User: A phenylalanine on a target helix sits amid several side chains of this nanobody. The target is scm-like with four MBT domains protein 1 isoform X1 from Stegodyphus dumicola, possibly a single domain of it.

Target: MELCFSAKVNDLFKVTTVIKEISHLESNPLDWSVEEVVKYLQKTDCAPLAPLLKDQEIDGQALLMLNIANVQEYLHLKPEPAKKFCCLIKSLKIEFFTHFTV

Starting nanobody: QVQLQESGGGLVQAGGSLRLSCAASGRTFSLYTMGWFRQAPGKEREFVAAISEDNTTAYDADSVKGRFAISRDNAKNTVYLQMNSLKPEDTAVYYCAALLLSLDLGAVLPFIYWGQGTQVTVSS

Folding the sequences together gives this model.
């Protein structure tokens, strides 16, 4: 079971809203460059992963296609950082669903 | 693709509860991010709730926070919307939706599939 731990869904989005209003994306994540992905991560609690994503040249399209299996296998993340990162990606995919596909 | 069929709508008194279901048929339900949207008369379709493929991450629109809960059962290819403390302003046609991101020729393309909708009417 993979949870966005210790926070309700509302609390998770509230935390990211304090840094940047997560419920209001400024641009379509599918169009993000590697640099834009890095800037996005630097504003979240996944900031330590930004250099890894830059090194692997992960753009917005690649970011949204990541899952727990490929994050652990190809990016070699420990379980806790991997869960945190995948939770961020799922939240971003949901934000895309709400704002850029309707 | 995927075909979606909503059920569980109807007439309910304010303060009451309903549970909507959305049965998915077709390939690989577990690949889809699932969501509920609604459209009230004379208004644009609006987001209600969404849930990740693996049932670990969910988000509700501010207008329904604390009252509605989305869930899914991947074994039954079904997504649910539990609606509590219903208000007359919740009256709408509720649509189930599925999002698939698919890689094609080096590009990731979004595909969205919609159900037919189920009417929810909340009387005062």
């Amino acid at each position: 079971m993979e949870l966005c731990f210790s926070a309700k869904v509302n609390d998770l989005f509230k935390v990211t809203t304090v840094i940047k209003e997560i419920s209001h994306l400024e641009s379509n994540p599918l169009d993000w460059s590697v640099e834009e992905v890095v800037k996005y991560l630097q504003k979240t609690d996944c900031a330590p992963l930004a250099p890894l994503l830059k090194d692997q040249e992960i753009d917005g399209q690649a970011l949204l296609m990541l899952n727990i299996a490929n994050v652990q296998e190809y990016l070699h993340l420990k379980p806790e950082p991997a869960k945190k990162f995948c939770c961020l990606i799922k939240s971003l995919k949901i934000e895309f669903f709400t704002h850029f596909t309707v | 693709q995927v075909q979606l069929q909503e059920s569980g709508g109807g007439l309910v008194q304010a303060g009451g509860s309903l549970r909507l279901s959305c049965a998915a048929s077709g390939r690989t339900f577990s690949l889809y991010t699932m969501g509920w949207f609604r459209q009230a008369p004379g208004k644009e379709r609006e987001f209600v709730a969404a849930i990740s493929e693996d049932n670990t991450t969910a988000y509700d629109a501010d207008s329904v926070k604390g009252r509605f809960a989305i869930s899914r059962d991947n074994a039954k290819n079904t997504v649910y919307l539990q609606m509590n403390s219903l208000k007359p302003e919740d009256t709408a046609v509720y649509y189930c939706a599925a999002l698939l991101l698919s890689l094609d020729l080096g590009a990731v393309l979004p595909f969205i599939y919609w159900g037919q909708g189920t009417q929810v009417t909340v009387s005062s």

Expert: That is target F97, touched by binder T33, F37, A97 and L99. Numbering is sequential along each chain, not an antibody scheme. All structures and outcomes here are model predictions, and experiments might disagree. Each trial makes replacements in the parent, the best binder so far.

User: Would S52R with L101V be a gain or a loss for binding?

Expert: A large predicted loss. In the parent, S52 in CDR2 rests against target K90, and L101 in CDR3 against target L64 and K93. The variant cannot be placed reliably, so its contacts are unknown.

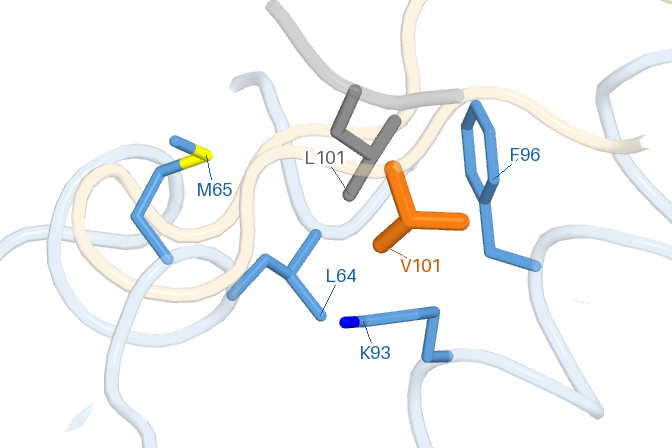
L101V on the parent's pose near target L64 and K93, with the old side chain gray, the new orange and target residues blue. Only one of the repeated predictions is pictured each time, with dashes for its possible hydrogen bonds; only those that persist from model to model count as bonds in the text.

User: Does D54T with L101F favour or disfavour binding?

Expert: It strongly disfavours predicted binding, and no dependable pose emerges. Threonine cannot keep D54's salt bridge to target K90, and phenylalanine may be too bulky beside target L64.

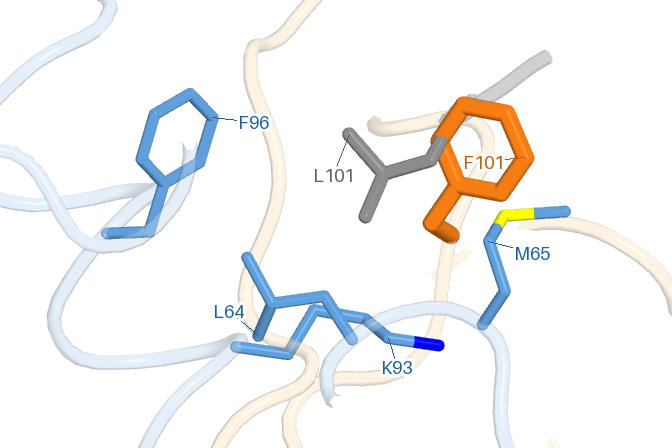
L101F on the parent's pose, with target L64, M65, K93 and F96.

User: How would binding shift with S52G and L99M?

Expert: It is predicted to weaken greatly. Glycine removes the side chain that meets target K90, while methionine replaces a leucine lying against target F96 and F97. Without a reliable structure, the cause stays open.

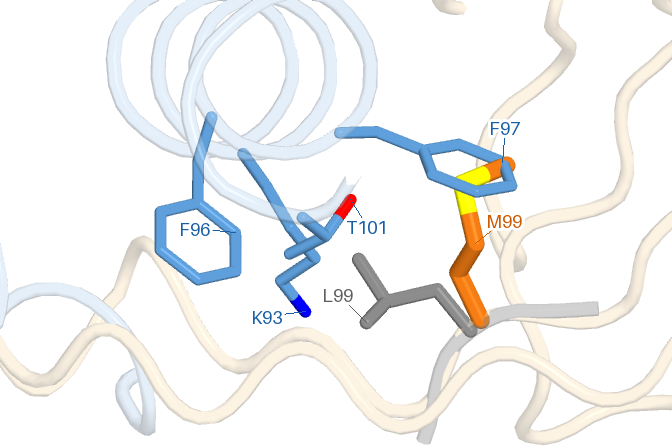
L99M on the parent's pose, beside target F96 and F97.

User: If T56K and V108Q were the only differences, would binding remain the same?

Expert: No, modelled binding drops sharply, with no settled pose. T56 hydrogen-bonds to target K90, which might repel an incoming lysine. Glutamine also puts a polar group where V108 contacts target L30, Q61 and M65.

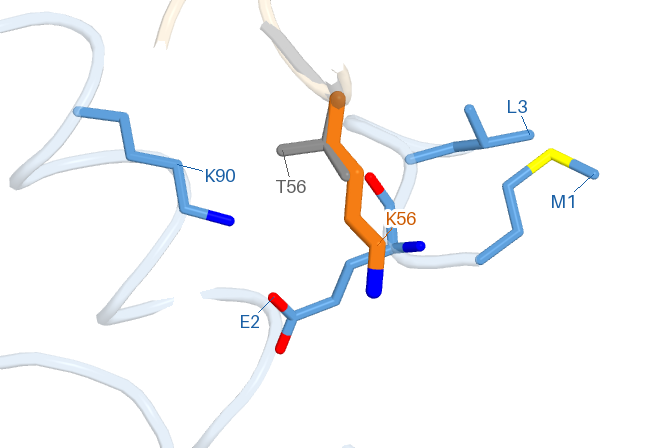
T56K on the parent's pose, near target E2 and K90.

User: How does Y59K with L101I compare with the parent in affinity?

Expert: It outperforms the parent in the predictions and replaces it. K59 keeps tyrosine's contact with target I94 and adds a salt bridge to target E95, a plausible source of the gain, though neither replacement is isolated. I101 keeps target L64 but leaves K93. The pose shifts, and binder V108 loses target L30.

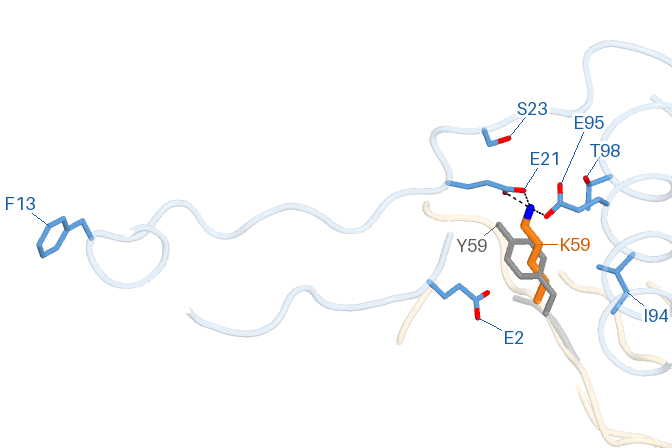
Y59K with target I94, E95 and T98.

User: Choose a label for T57Y with A107N: beneficial, detrimental or neutral.

Expert: Neutral, as predicted, so the parent stays. T57 now touches target I94, and tyrosine extends this to target L3, C4 and S91. N107 grazes target Q61, where alanine has no steady partner. The wider contact brings no evident benefit.

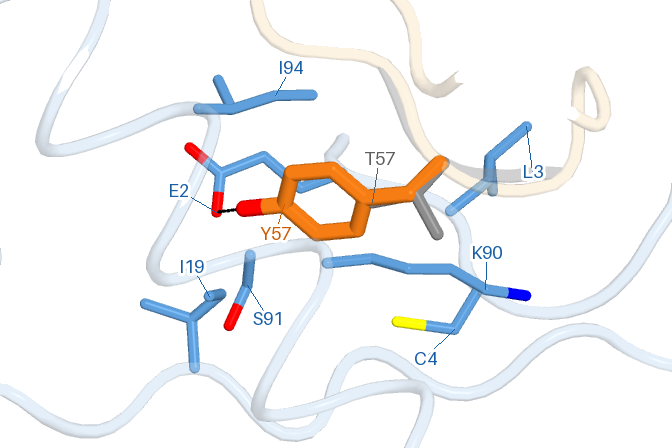
T57Y with the parent overlaid on the new pose, near target L3, C4, S91 and I94.

User: Would T33S, S102D and I112P together be a gain or a loss?

Expert: A large computed loss, with no trustworthy placement. In the parent, T33 meets target F97, S102 skims target M65 and I112 touches target T101. Serine may reduce the packing, and proline may distort CDR3.

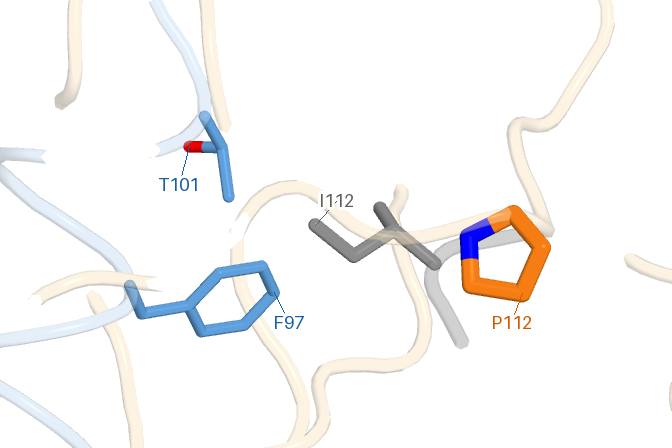
I112P on the parent's pose, beside target F97 and T101.

User: Do T57L, A98P and I101V favour or disfavour binding?

Expert: They strongly disfavour it in the model, leaving the pose uncertain. T57 contacts target I94, A98 brushes target F97 and I101 contacts target L64. Proline, lacking a backbone amide hydrogen, could disturb the base of CDR3, and valine may be too short.

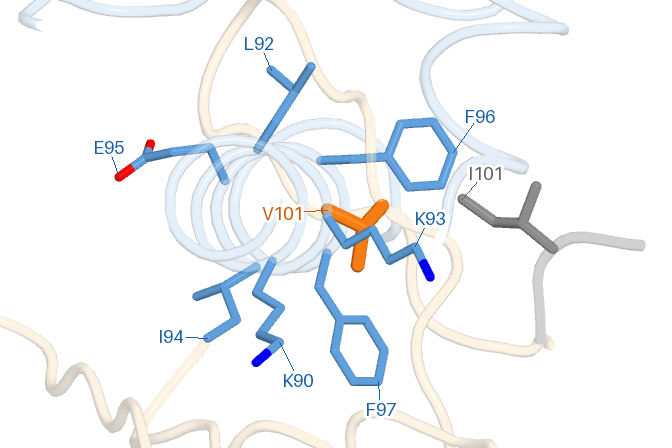
I101V on the parent's pose, near target K93, F96 and F97.

User: How would binding shift with T56G and V108E?

Expert: It is expected to weaken greatly. G56 loses the hydrogen bond to target K90, and E108 loses target Q61 and M65, perhaps because charge suits that patch poorly. Elsewhere, binder S52 leaves target K90, A50 trades target I94 for F97, and I101 gains target M65 and K93.

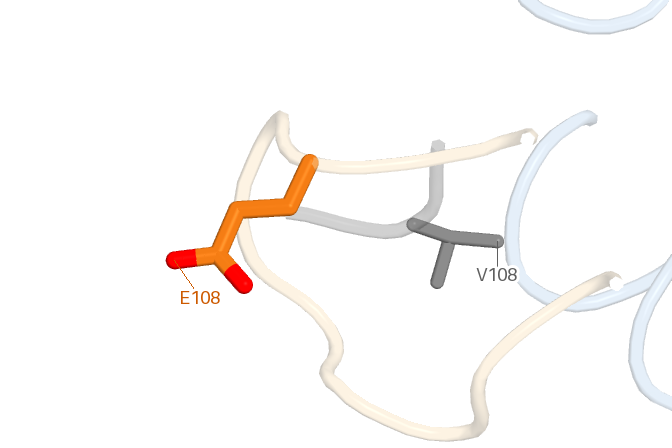
V108E with the parent overlaid on the new pose and no target residue near enough to draw.

User: With only G35A and D54P changed, would binding remain the same?

Expert: No, predicted binding falls steeply. A35 rests on target F97, which glycine only grazes, and binder I112 reaches that ring as the pose shifts. But P54 loses the salt bridge to target K90, binder T56 its hydrogen bond, and binder E53 its salt bridge to target K93. These polar losses probably outweigh the added packing.

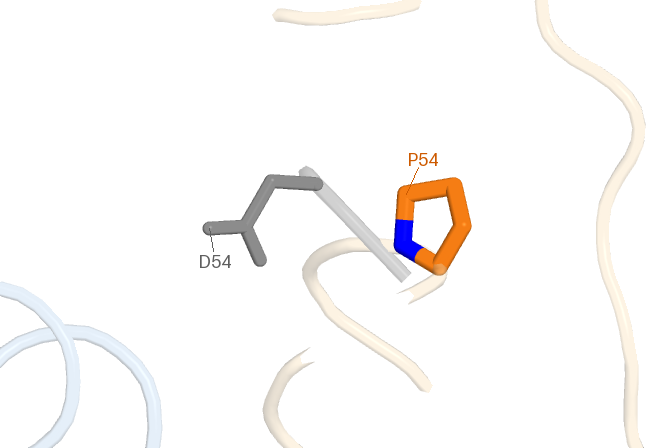
D54P with the parent overlaid on the new pose and no target residue within drawing range.

User: How does A98V with L99M compare with the parent in affinity?

Expert: It falls far short in the predictions and has no reliable pose. A98 lightly touches target F97, and L99 lies against target F96 and F97. Branched valine might crowd the base of the loop, but the contacts do not settle it.

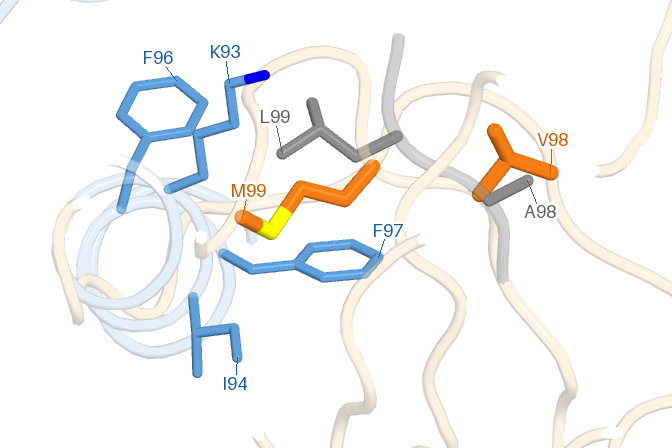
L99M and A98V on the parent's pose, beside target F96 and F97.

User: Are T33S, L99A and S102G together beneficial, detrimental or neutral?

Expert: Strongly detrimental in the model, with placement unresolved. Each trims a side chain: T33 at target F97, L99 at target F96 and F97, and S102 at the edge of target M65. The aromatic rings may be left poorly covered.

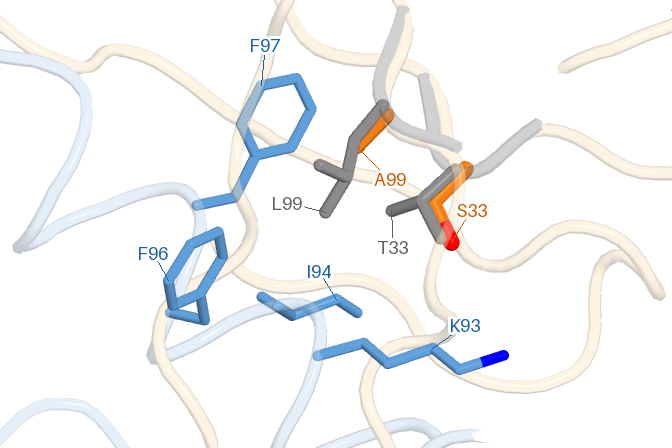
L99A and T33S on the parent's pose, near target F96 and F97.

User: Would S52R with L99G be a gain or a loss?

Expert: A large predicted loss, without a credible pose. Glycine removes the side chain covering target F96 and F97. Arginine brings bulk and positive charge where S52 meets target K90, so either replacement could hurt.

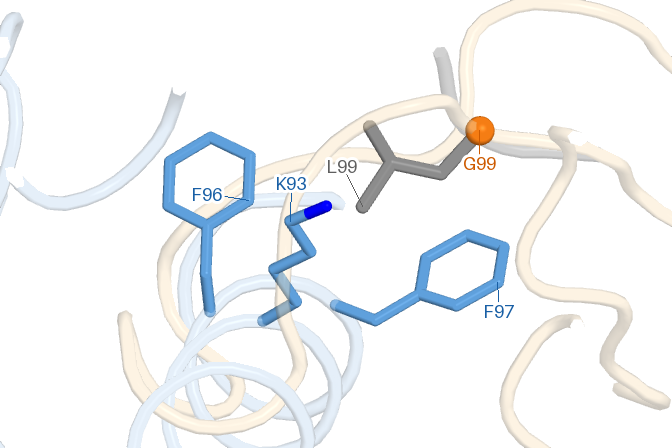
L99G on the parent's pose, with target K93, F96 and F97.

User: Do T57V, L99M and A107E favour or disfavour binding?

Expert: They favour predicted binding, and this becomes the parent. Valine swaps threonine's hydroxyl for a methyl, keeping target I94 and adding K90 and S91. M99 keeps target F96 and F97 and reaches K93. Position 107 still has no steady partner. The pose shifts, and binder I101 gains target F96. Broader packing may explain the gain, and the earlier losses with L99M may reflect its accompanying replacements.

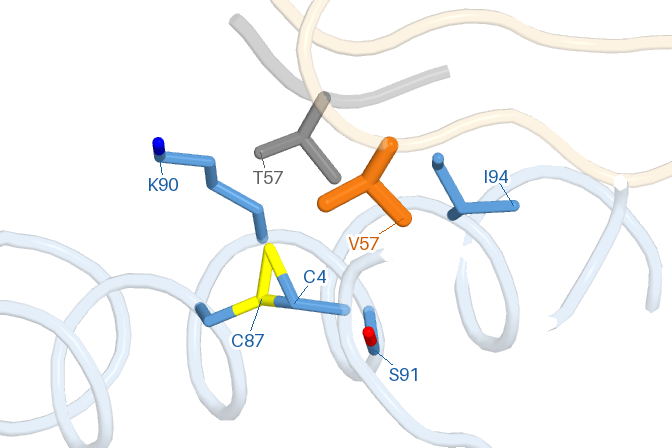
T57V with target K90, S91 and I94.

User: How would binding shift with T33R, D54Q and A58W?

Expert: It is predicted to weaken severely, with no dependable structure. Glutamine removes the charge that pairs D54 with target K90. Arginine and tryptophan may overfill the spots where T33 meets target F97 and A58 skims target I94.

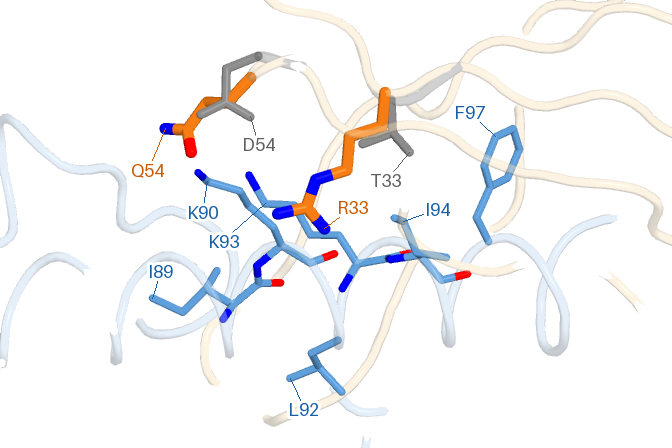
T33R and D54Q on the parent's pose, near target K90 and F97.

User: If only V57I and I101Y differed from the parent, would binding remain the same?

Expert: No, computed binding decreases greatly, and the new contacts are unknown. V57 sits against target K90, S91 and I94, and I101 against target L64 and F96. Both side chains grow, so crowding is plausible.

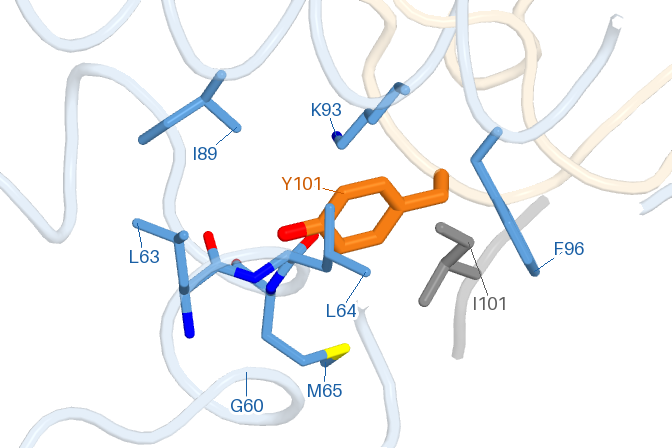
I101Y on the parent's pose, with target L64, M65, K93 and F96.

User: How does A50P with A98P compare with the parent in affinity?

Expert: Its predicted affinity falls far short, and its placement is uncertain. A50 contacts target I94 and F97, while A98 just reaches the latter. Prolines could disrupt the strands supporting CDR2 and CDR3.

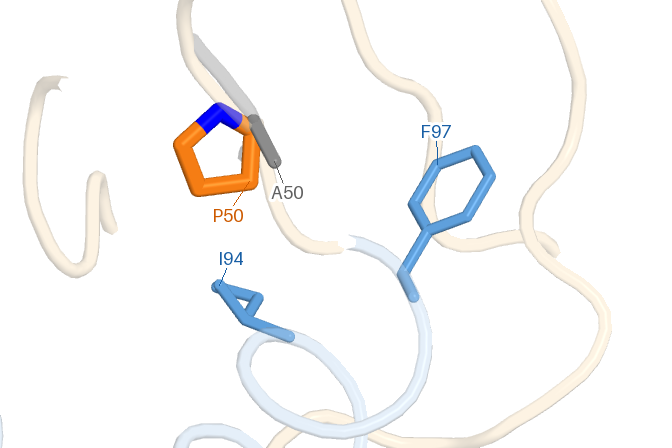
A50P on the parent's pose, beside target I94 and F97.

User: Is T33V with S52A beneficial, detrimental or neutral?

Expert: Beneficial in the predictions, so both are kept. V33 retains target F97 and A52 retains target K90. Each sheds a hydroxyl, which may suit an aromatic ring and lysine's hydrocarbon stem. Binder I101 gains target K93, W114 gains target T101, and V108 regains a backbone hydrogen bond to target Q61. Binder A50 leaves target I94, and D54 keeps only its salt bridge to target K90.

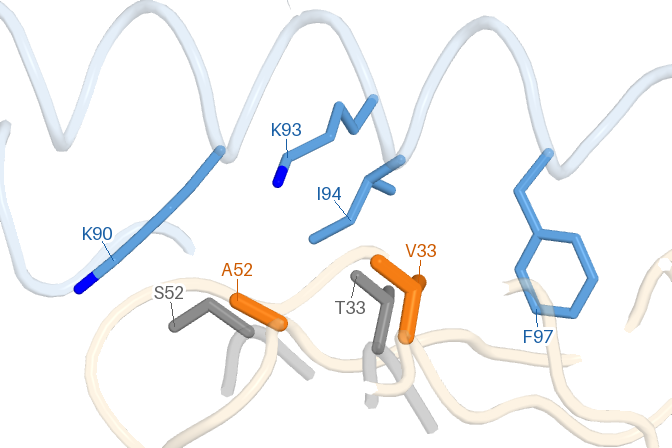
T33V and S52A with target K90, K93, I94 and F97.

User: Which design is best overall?

Expert: The one carrying T33V, S52A, T57V, Y59K, L99M, L101I and A107E. It is predicted to bind far better than the start, with a confidently modelled interface.

Final nanobody: QVQLQESGGGLVQAGGSLRLSCAASGRTFSLYVMGWFRQAPGKEREFVAAIAEDNTVAKDADSVKGRFAISRDNAKNTVYLQMNSLKPEDTAVYYCAAMLISLDLGEVLPFIYWGQGTQVTVSS

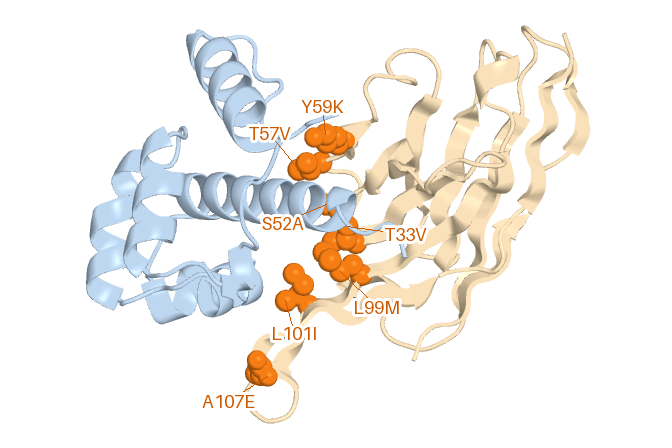
The whole final complex, target pale blue and binder pale orange, with side chains that differ from the start as orange spheres.

User: What does this target want from a binder?

Expert: The predictions favour nonpolar cover for its phenylalanines. Binder V33, F37, A50, A97, M99 and I112 surround target F97, while binder M99, I101 and P110 cover target F96. Framework F37 and W114 reach target F100, and binder V108 holds target Q61 and M65.

In CDR2, they favour compact A52 and V57 alongside complementary polar groups: acidic E53 and D54 for target K93 and K90, T56 hydrogen-bonding to target K90, and basic K59 for target E95.

They disfavour variants with proline at binder 50, 54, 98 or 112, arginine at 33 or 52, tiny residues at 99, valine or aromatics at 101, glutamine or glutamate at 108, or loss of D54 or T56. Every trial combines replacements, so these preferences for single positions remain inferences.